# Editing an antibody Fv against a flagellar FlbD family protein

The target is a bacterial flagellar FlbD family protein: MIKVTRFNGEEFVINCDLIEHVEHTPDTVITLTNGHRFVVKESVDEVIGRVLLFKKSIYQFGSNE

The starting binder is an antibody Fv: VH: EVQLVQSGAEVKKPGESLKISCKGSGYTDTDYYIGWVRQMPGKGLEWMGDISLGNSNTYYSEKFKVQVTISADKSISTAYLQWSSLKASDTAMYYCARLDAAHLLALAYWGQGTLVTVSS VL: DIVMTQTPLSLSVTPGQPASISCRSSQSLEELFGYTFLHWYLQKPGQSPQLLIYEVSKRAEGVPDRFSGSGSGTDFTLKISRVEAEDVGVYYCMQNQDVLLTFGQGTKVEIK

This is the structural model for those sequences.
Amino acid sequence: MIKVTRFNGEEFVINCDLIEHVEHTPDTVITLTNGHRFVVKESVDEVIGRVLLFKKSIYQFGSNE
Amino acid sequence: EVQLVQSGAEVKKPGESLKISCKGSGYTDTDYYIGWVRQMPGKGLEWMGDISLGNSNTYYSEKFKVQVTISADKSISTAYLQWSSLKASDTAMYYCARLDAAHLLALAYWGQGTLVTVSS
Amino acid sequence: DIVMTQTPLSLSVTPGQPASISCRSSQSLEELFGYTFLHWYLQKPGQSPQLLIYEVSKRAEGVPDRFSGSGSGTDFTLKISRVEAEDVGVYYCMQNQDVLLTFGQGTKVEIK
Repeated sequence: MIKVTRFNGEEFVINCDLIEHVEHTPDTVITLTNGHRFVVKESVDEVIGRVLLFKKSIYQFGSNE
Repeated sequence: EVQLVQSGAEVKKPGESLKISCKGSGYTDTDYYIGWVRQMPGKGLEWMGDISLGNSNTYYSEKFKVQVTISADKSISTAYLQWSSLKASDTAMYYCARLDAAHLLALAYWGQGTLVTVSS
Repeated sequence: DIVMTQTPLSLSVTPGQPASISCRSSQSLEELFGYTFLHWYLQKPGQSPQLLIYEVSKRAEGVPDRFSGSGSGTDFTLKISRVEAEDVGVYYCMQNQDVLLTFGQGTKVEIK
């Protein structure tokens, strides 16, 4: 799960397992596997970085407990 | 502006304990990692491990997993690297660095380093 | 345990001439959404390391455009189009595709 921001400042959470692609056109558009699209304030790199942060955070449940 | 300020140089004897610090400033986000990197004299960079300032999740390189403890105090944006019993082979420069989403968890900002000298 | 191998380990360059540094990973630095998790750092003499290039080819803030990165899969290259005296130092590649980060062994660049 990652938190992102609409242009009106509203925050919302996306299940990052459902992200199909993230594009810059020129705004950042997140496309989900179900075809839903969201325009967000975060750059493409920031969105990907937040996905990385989430994946890193859940890794330890399998390896260090 | 992001800054990481490390505690000062240390001169220690084998068997002594040590805790060094890395304090961050110039940012408002809390979901980032501080990593520790060792550089032995004349040698390359070695990632030791990192800790989340958001949830305190901690990851270690297998090499360092039982040799050091990484911890954090989120209330003062500070990460720590700690030895319970120093060895002469722990003589090195120790850097902290910030891993953030904007740089795809690369080591984007680095502290000035803490020189630890362990001599018998 | 992704091993990063740099070549050459040492490079002596005439000022104004190009330089090229190779980094090879033991496995593909396979992308998330088309990303390749390979980064370059420079450690100038007596200084902390600094981020130079992230995600193969993106220059960090303040990095001159004479620095460029390229590559894919397991093979990556850092190029300096015209080496200047201030470019002296040790260059490291690093991968963070896995939660366990690994550096290359470093390439020392000197002016001759």

Binder residues are marked HC (heavy chain) or LC (light chain) and are numbered sequentially along each chain, without an antibody numbering scheme. All structures and effects described here come from computational prediction, and none has been measured.

The site is mostly helical, running from target Asp45 past the nonpolar Ile48, Val51, Leu52 and Leu53 to Lys55, Lys56 and Ser57, followed by a loop bearing Tyr59 and Phe61. In the starting design, CDR-H3 and CDR-L1 cover the nonpolar stretch, while CDR-H2 and CDR-L3 meet the end of the helix. Salt bridges join HC Asp50 to target Lys56 and LC Lys58 to target Asp45.

## Round 1: HC D50L and Y59F

In CDR-H2, HC Asp50 pairs with target Lys56. HC Tyr59 hydrogen-bonds to that lysine's backbone and lies against target Lys56, Tyr59 and Gln60.

The variant scores below the starting design, which remains the current lead. The model cannot place it reliably. Losing the lysine's charge partner is a plausible cause, although this round does not separate the two edits.

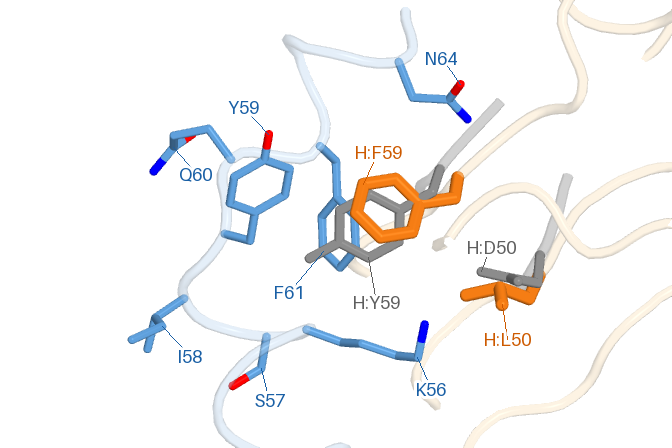
HC D50L and Y59F near target Lys56, Tyr59 and Gln60, with old side chains gray, new ones orange and target residues blue. In every panel, a dashed line is a polar contact in that particular model; the text follows the consensus of the predictions, so the two can differ.

## Round 2: HC D50P and L104Q

Proline replaces the aspartate paired with target Lys56. Glutamine replaces HC Leu104, a CDR-H3 residue touching target Asp45, Ile48 and Leu52.

By the model, this variant is far less likely to bind, and no dependable pose emerges. Proline removes the charge and may distort the backbone, while glutamine brings a polar group to a largely nonpolar patch. Either could contribute.

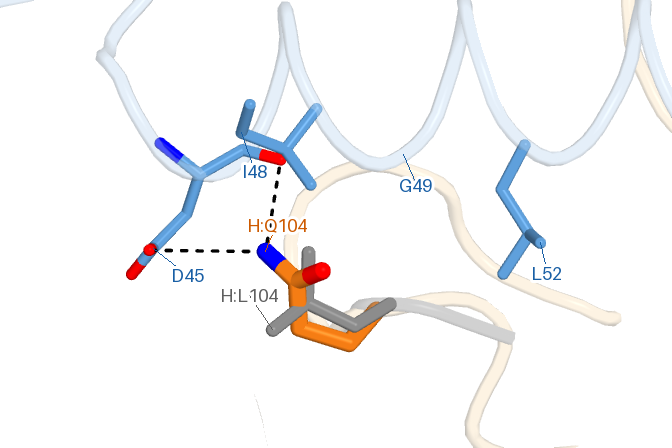
HC L104Q beside target Asp45, Ile48 and Leu52.

## Round 3: HC L104K

HC Leu104, resting on target Asp45, Ile48 and Leu52, now changes alone, to lysine.

The result scores below the current lead, and its placement is uncertain. Lysine could in principle pair with target Asp45, but burying a charge beside Ile48 and Leu52 probably costs more than that would return.

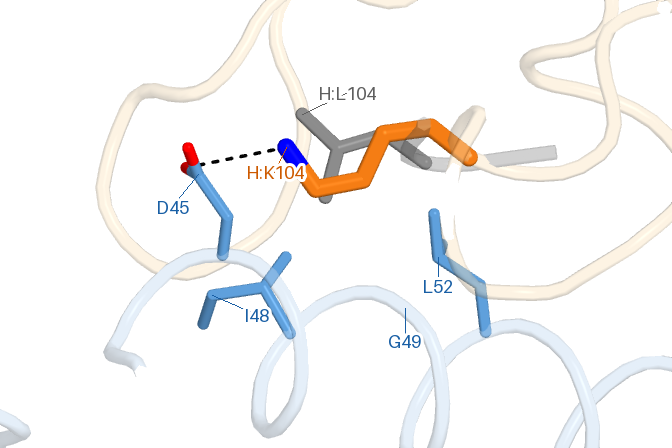
HC L104K with target Asp45, Ile48, Gly49 and Leu52.

## Round 4: HC N57R and Y59F

Both original residues hydrogen-bond to the target backbone, HC Asn57 at Ser57 and HC Tyr59 at Lys56. The tyrosine also contacts target Tyr59 and Gln60.

The modelled interface improves, and this variant becomes the current lead. HC Arg57 reaches the backbone of both target Ser57 and Tyr59. HC Phe59 gives up the hydroxyl's bond but fits against target Lys56, Tyr59 and Phe61. Longer reach and aromatic packing may both help. Because Y59F is acceptable here, D50L becomes the likelier culprit in round 1.

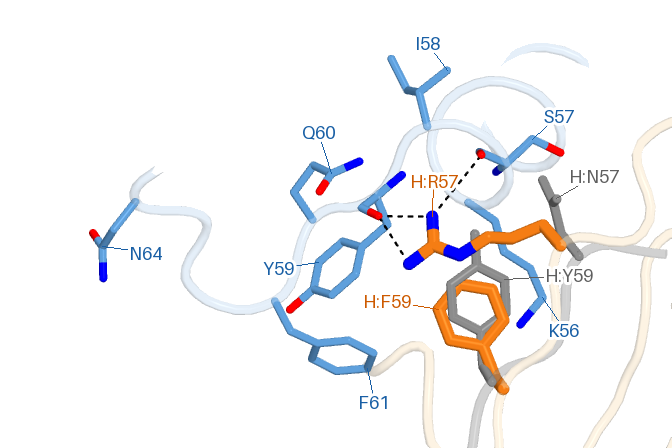
HC N57R and Y59F alongside target Lys56, Ser57, Tyr59 and Phe61.

## Round 5: HC L105F and LC V99L

Two nonpolar side chains grow. HC Leu105 in CDR-H3 touches target Leu52 and Leu53, and LC Val99 in CDR-L3 touches target Tyr59 and Phe61.

The pair scores far below the current lead and is dropped. There is no trustworthy pose to inspect, so crowding by the larger side chains is only a possible explanation.

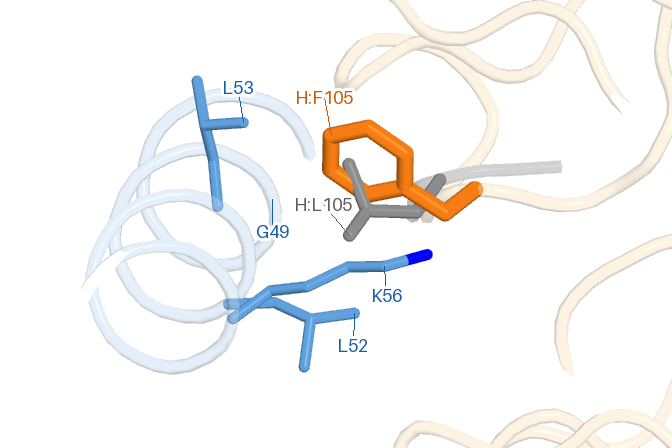
HC L105F near target Gly49, Leu52, Leu53 and Lys56.

## Round 6: HC R57N and F59E

HC Arg57, bonded to the backbone of target Ser57 and Tyr59, reverts to asparagine. Glutamate replaces the HC Phe59 ring beside target Lys56, Tyr59 and Phe61.

The modelled interface deteriorates. HC Asn57 keeps only the Ser57 bond, though it touches target Gln60 and Phe61, and HC Glu59 merely grazes target Gln60 and Ser63. LC Val99 and Leu100 both lose target Phe61, which suggests that the missing ring helps organize a nonpolar cluster spanning both chains.

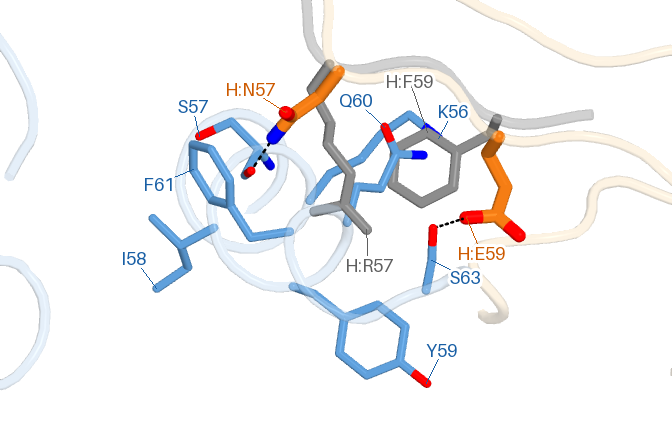
HC R57N and F59E with target Ser57, Tyr59, Gln60, Phe61 and Ser63.

## Round 7: LC F33Y

This edit adds a hydroxyl to LC Phe33, which contacts target Ile48 from CDR-L1.

The variant scores about level with the current lead and is not retained. LC Tyr33 keeps target Ile48 and also reaches Val51 and Lys55, but the wider contact apparently adds little.

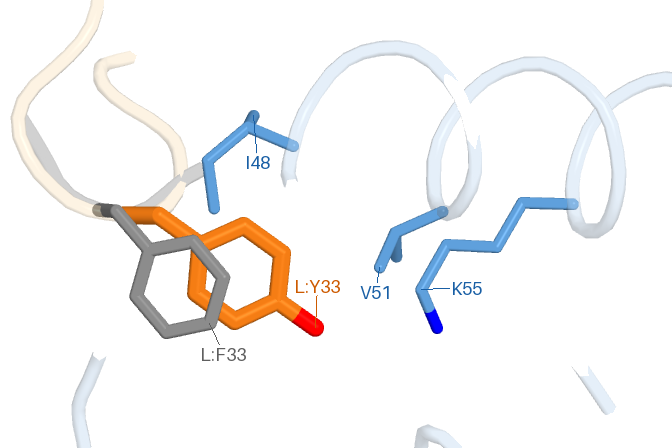
LC F33Y beside target Ile48, Val51 and Lys55.

## Round 8: HC Y33F and LC E31Y

HC Tyr33 in CDR-H1 lies against target Leu53 and Lys56 and hydrogen-bonds to Ser57. LC Glu31 in CDR-L1 has no consistent partner on the target.

This variant is more likely to bind, by the model, and both edits carry forward. HC Phe33 retains only target Lys56, while LC Tyr31 settles against target Leu52. HC Asn55 takes over the bond to the target Ser57 backbone from HC Arg57. Better coverage of the nonpolar helix face may explain the gain, but neither edit is tested alone.

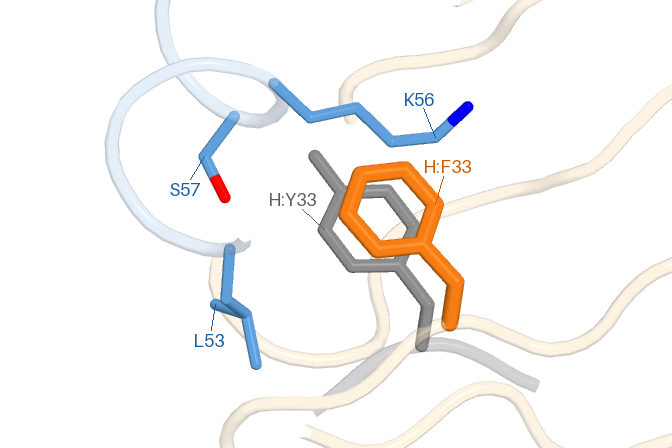
HC Y33F with target Leu53, Lys56 and Ser57.

## Round 9: HC F59T

Small, polar threonine replaces HC Phe59, which spans target Lys56, Tyr59 and Phe61.

The edit scores below the current lead. HC Thr59 only brushes target Lys56, and LC Val99 loses a backbone hydrogen bond to the same residue. This single edit supports the inference from round 6 that the position needs a ring to reach the target loop.

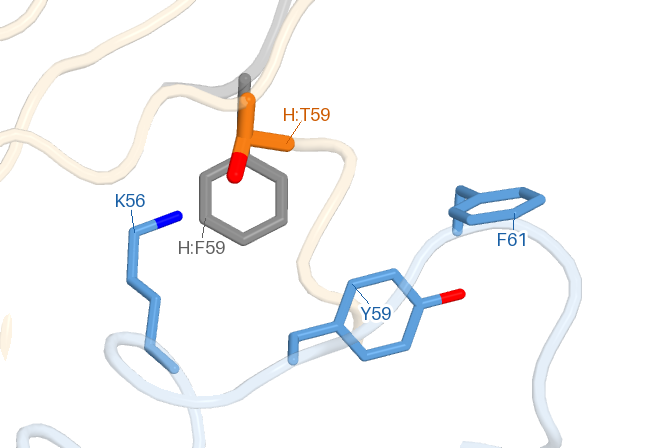
HC F59T near target Lys56, Tyr59 and Phe61.

## Round 10: LC V99T and L100P

LC Val99 makes a backbone hydrogen bond to target Lys56 and touches Tyr59 and Phe61. Its neighbor LC Leu100 also meets target Phe61.

The modelled interface deteriorates sharply. Neither new residue holds a steady contact, and the disruption extends to CDR-H2, which loses its bonds to the backbone of target Ser57 and Tyr59 and its packing against Phe61. Added polarity, a loop constrained by proline, or both may undo the cluster.

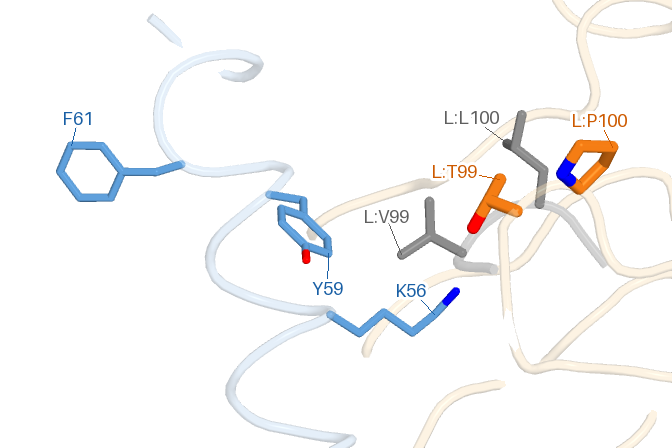
LC V99T and L100P with target Lys56, Tyr59 and Phe61.

## Round 11: HC F33W and R57K

HC Phe33 touches target Lys56. HC Arg57 lies along target Ser57 and bonds to the Tyr59 backbone.

By the model, the variant is less likely to bind. Yet HC Trp33 covers target Leu53, Lys56 and Ser57, and HC Lys57 preserves the backbone bond. With both gains and losses elsewhere, the contacts do not explain the decline.

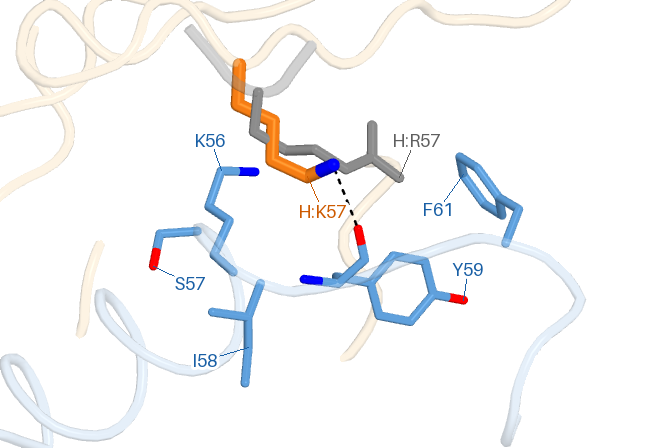
HC R57K beside target Ser57 and Tyr59.

## Round 12: HC L105N and LC F33A

HC Leu105 now contacts target Leu52, Leu53 and Lys56, and LC Phe33 contacts target Ile19, His21 and Ile48.

The modelled interface is about as good as before, so the current lead stands. HC Asn105 bonds to the backbone of target Gly49 and touches Leu53, which HC Phe33 and Leu99 now also reach. LC Ala33 makes no lasting contact. Either both large side chains are dispensable, or a gain at one position offsets a loss at the other.

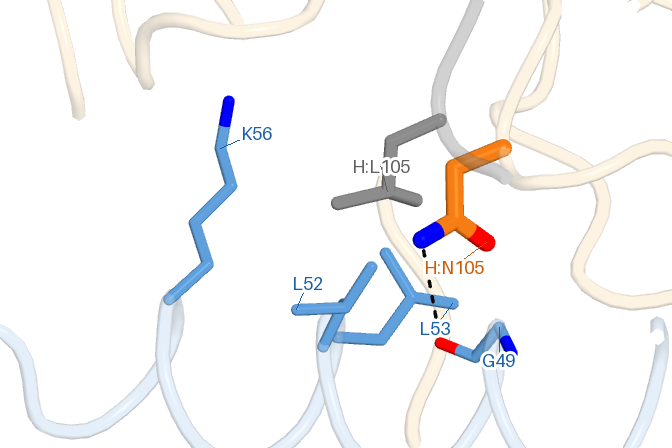
HC L105N near target Gly49, Leu52 and Leu53.

## Round 13: HC L105G

Glycine removes the HC Leu105 side chain from its place against target Leu52, Leu53 and Lys56.

The variant scores above the current lead and replaces it. HC Gly105 itself hardly reaches the two target leucines, but HC Phe33 gains target Leu53, and HC Leu99 gains target Leu53 and Lys56. Less bulk seems to let neighboring residues close on the helix. That reading fits the similar shift with asparagine and the poor result of the pair containing phenylalanine.

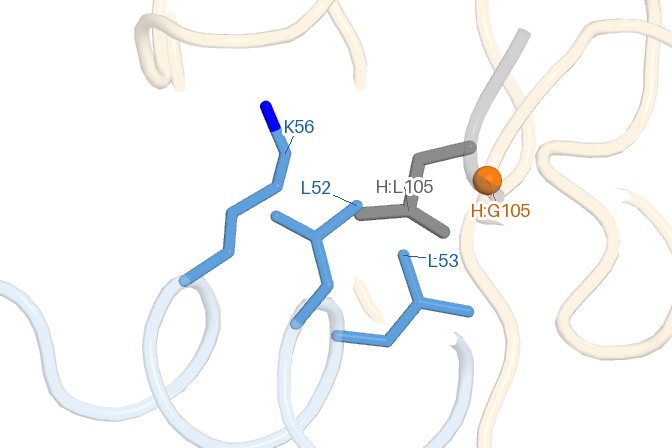
HC L105G with target Leu52, Leu53 and Lys56.

## Round 14: LC Y31K and V99L

LC Tyr31 rests on target Leu52, and LC Val99 sits among target Lys56, Tyr59 and Phe61.

Binding becomes less likely, by the model. LC Lys31 finds no stable partner. LC Leu99 keeps the backbone bond to target Lys56 but loses Phe61. Each edit sacrifices a nonpolar contact, so both may contribute. V99L also accompanies the decline in round 5, though again with another edit.

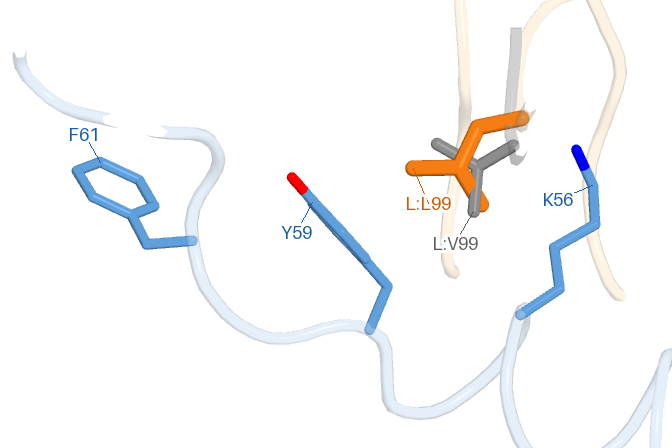
LC V99L beside target Lys56, Tyr59 and Phe61.

## Round 15: LC L32R

Arginine replaces LC Leu32, which lies against target Val51, Leu52 and Lys55.

The modelled interface deteriorates. LC Arg32 keeps only target Lys55, bringing two positive charges close together, and LC Phe33 loses target Ile19. Repulsion and reduced nonpolar packing are the likely causes.

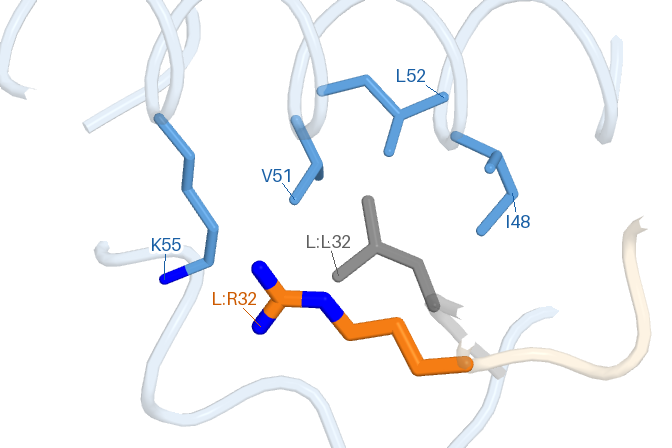
LC L32R near target Val51, Leu52 and Lys55.

## Round 16: HC T30S

This edit trims a methyl group from HC Thr30, a CDR-H1 residue with no regular target contact.

The variant scores about the same, leaving the current lead in place. Serine does not engage the target either, which probably explains the lack of effect.

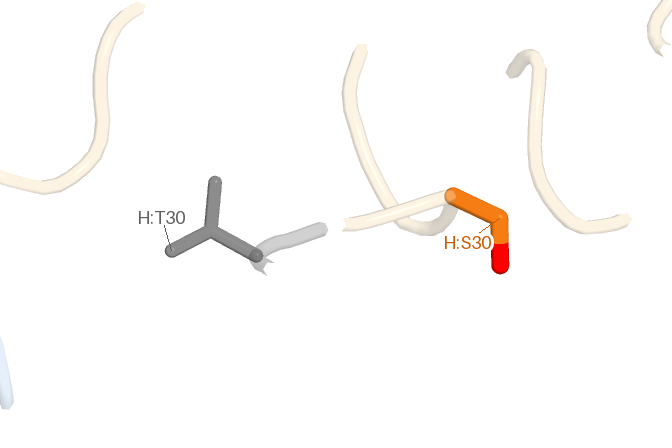
HC T30S, with the old binder overlaid on the new pose and no target residue near enough to draw.

## The final design

The best design overall is the variant from round 13: VH: EVQLVQSGAEVKKPGESLKISCKGSGYTDTDYFIGWVRQMPGKGLEWMGDISLGNSRTFYSEKFKVQVTISADKSISTAYLQWSSLKASDTAMYYCARLDAAHLGALAYWGQGTLVTVSS VL: DIVMTQTPLSLSVTPGQPASISCRSSQSLEYLFGYTFLHWYLQKPGQSPQLLIYEVSKRAEGVPDRFSGSGSGTDFTLKISRVEAEDVGVYYCMQNQDVLLTFGQGTKVEIK

It carries HC Y33F, N57R, Y59F and L105G together with LC E31Y. It scores far above the starting design, and its interface is predicted with confidence.

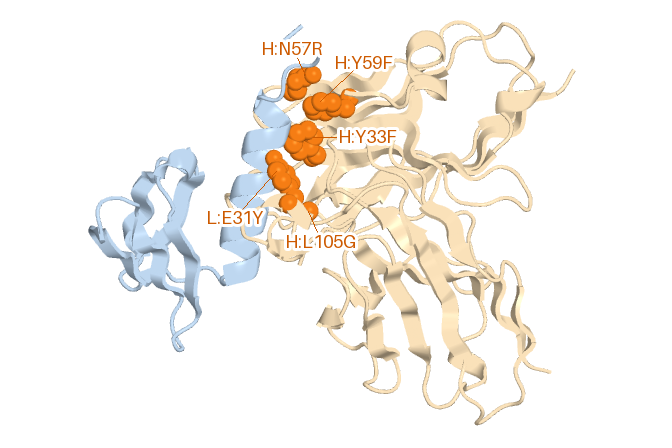
The whole final complex, with the target pale blue, the binder pale orange and side chains that differ from the start as orange spheres.

## What this target wants from a binder

Along the helix, the predictions favor nonpolar coverage flanked by complementary charges. HC Leu104 meets target Ile48, LC Tyr31, Leu32 and Phe37 cover target Leu52, and HC Phe33 and Leu99 cover target Leu53. Glycine at HC 105 appears to leave room for that packing. At either end, HC Asp50 pairs with target Lys56 and LC Lys58 with target Asp45, although the latter pair is never varied.

At the loop, the predictions favor an aromatic ring at HC 59, with LC Val99 and Leu100 completing the cluster around target Tyr59 and Phe61. HC Asn55 and Arg57 supply hydrogen bonds to the nearby target backbone.

They disfavor positive charge at HC 104 or LC 32 and a small polar residue at HC 59. On the weaker evidence of paired edits, they also disfavor removing HC Asp50, enlarging HC 105 and disturbing LC Val99 and Leu100.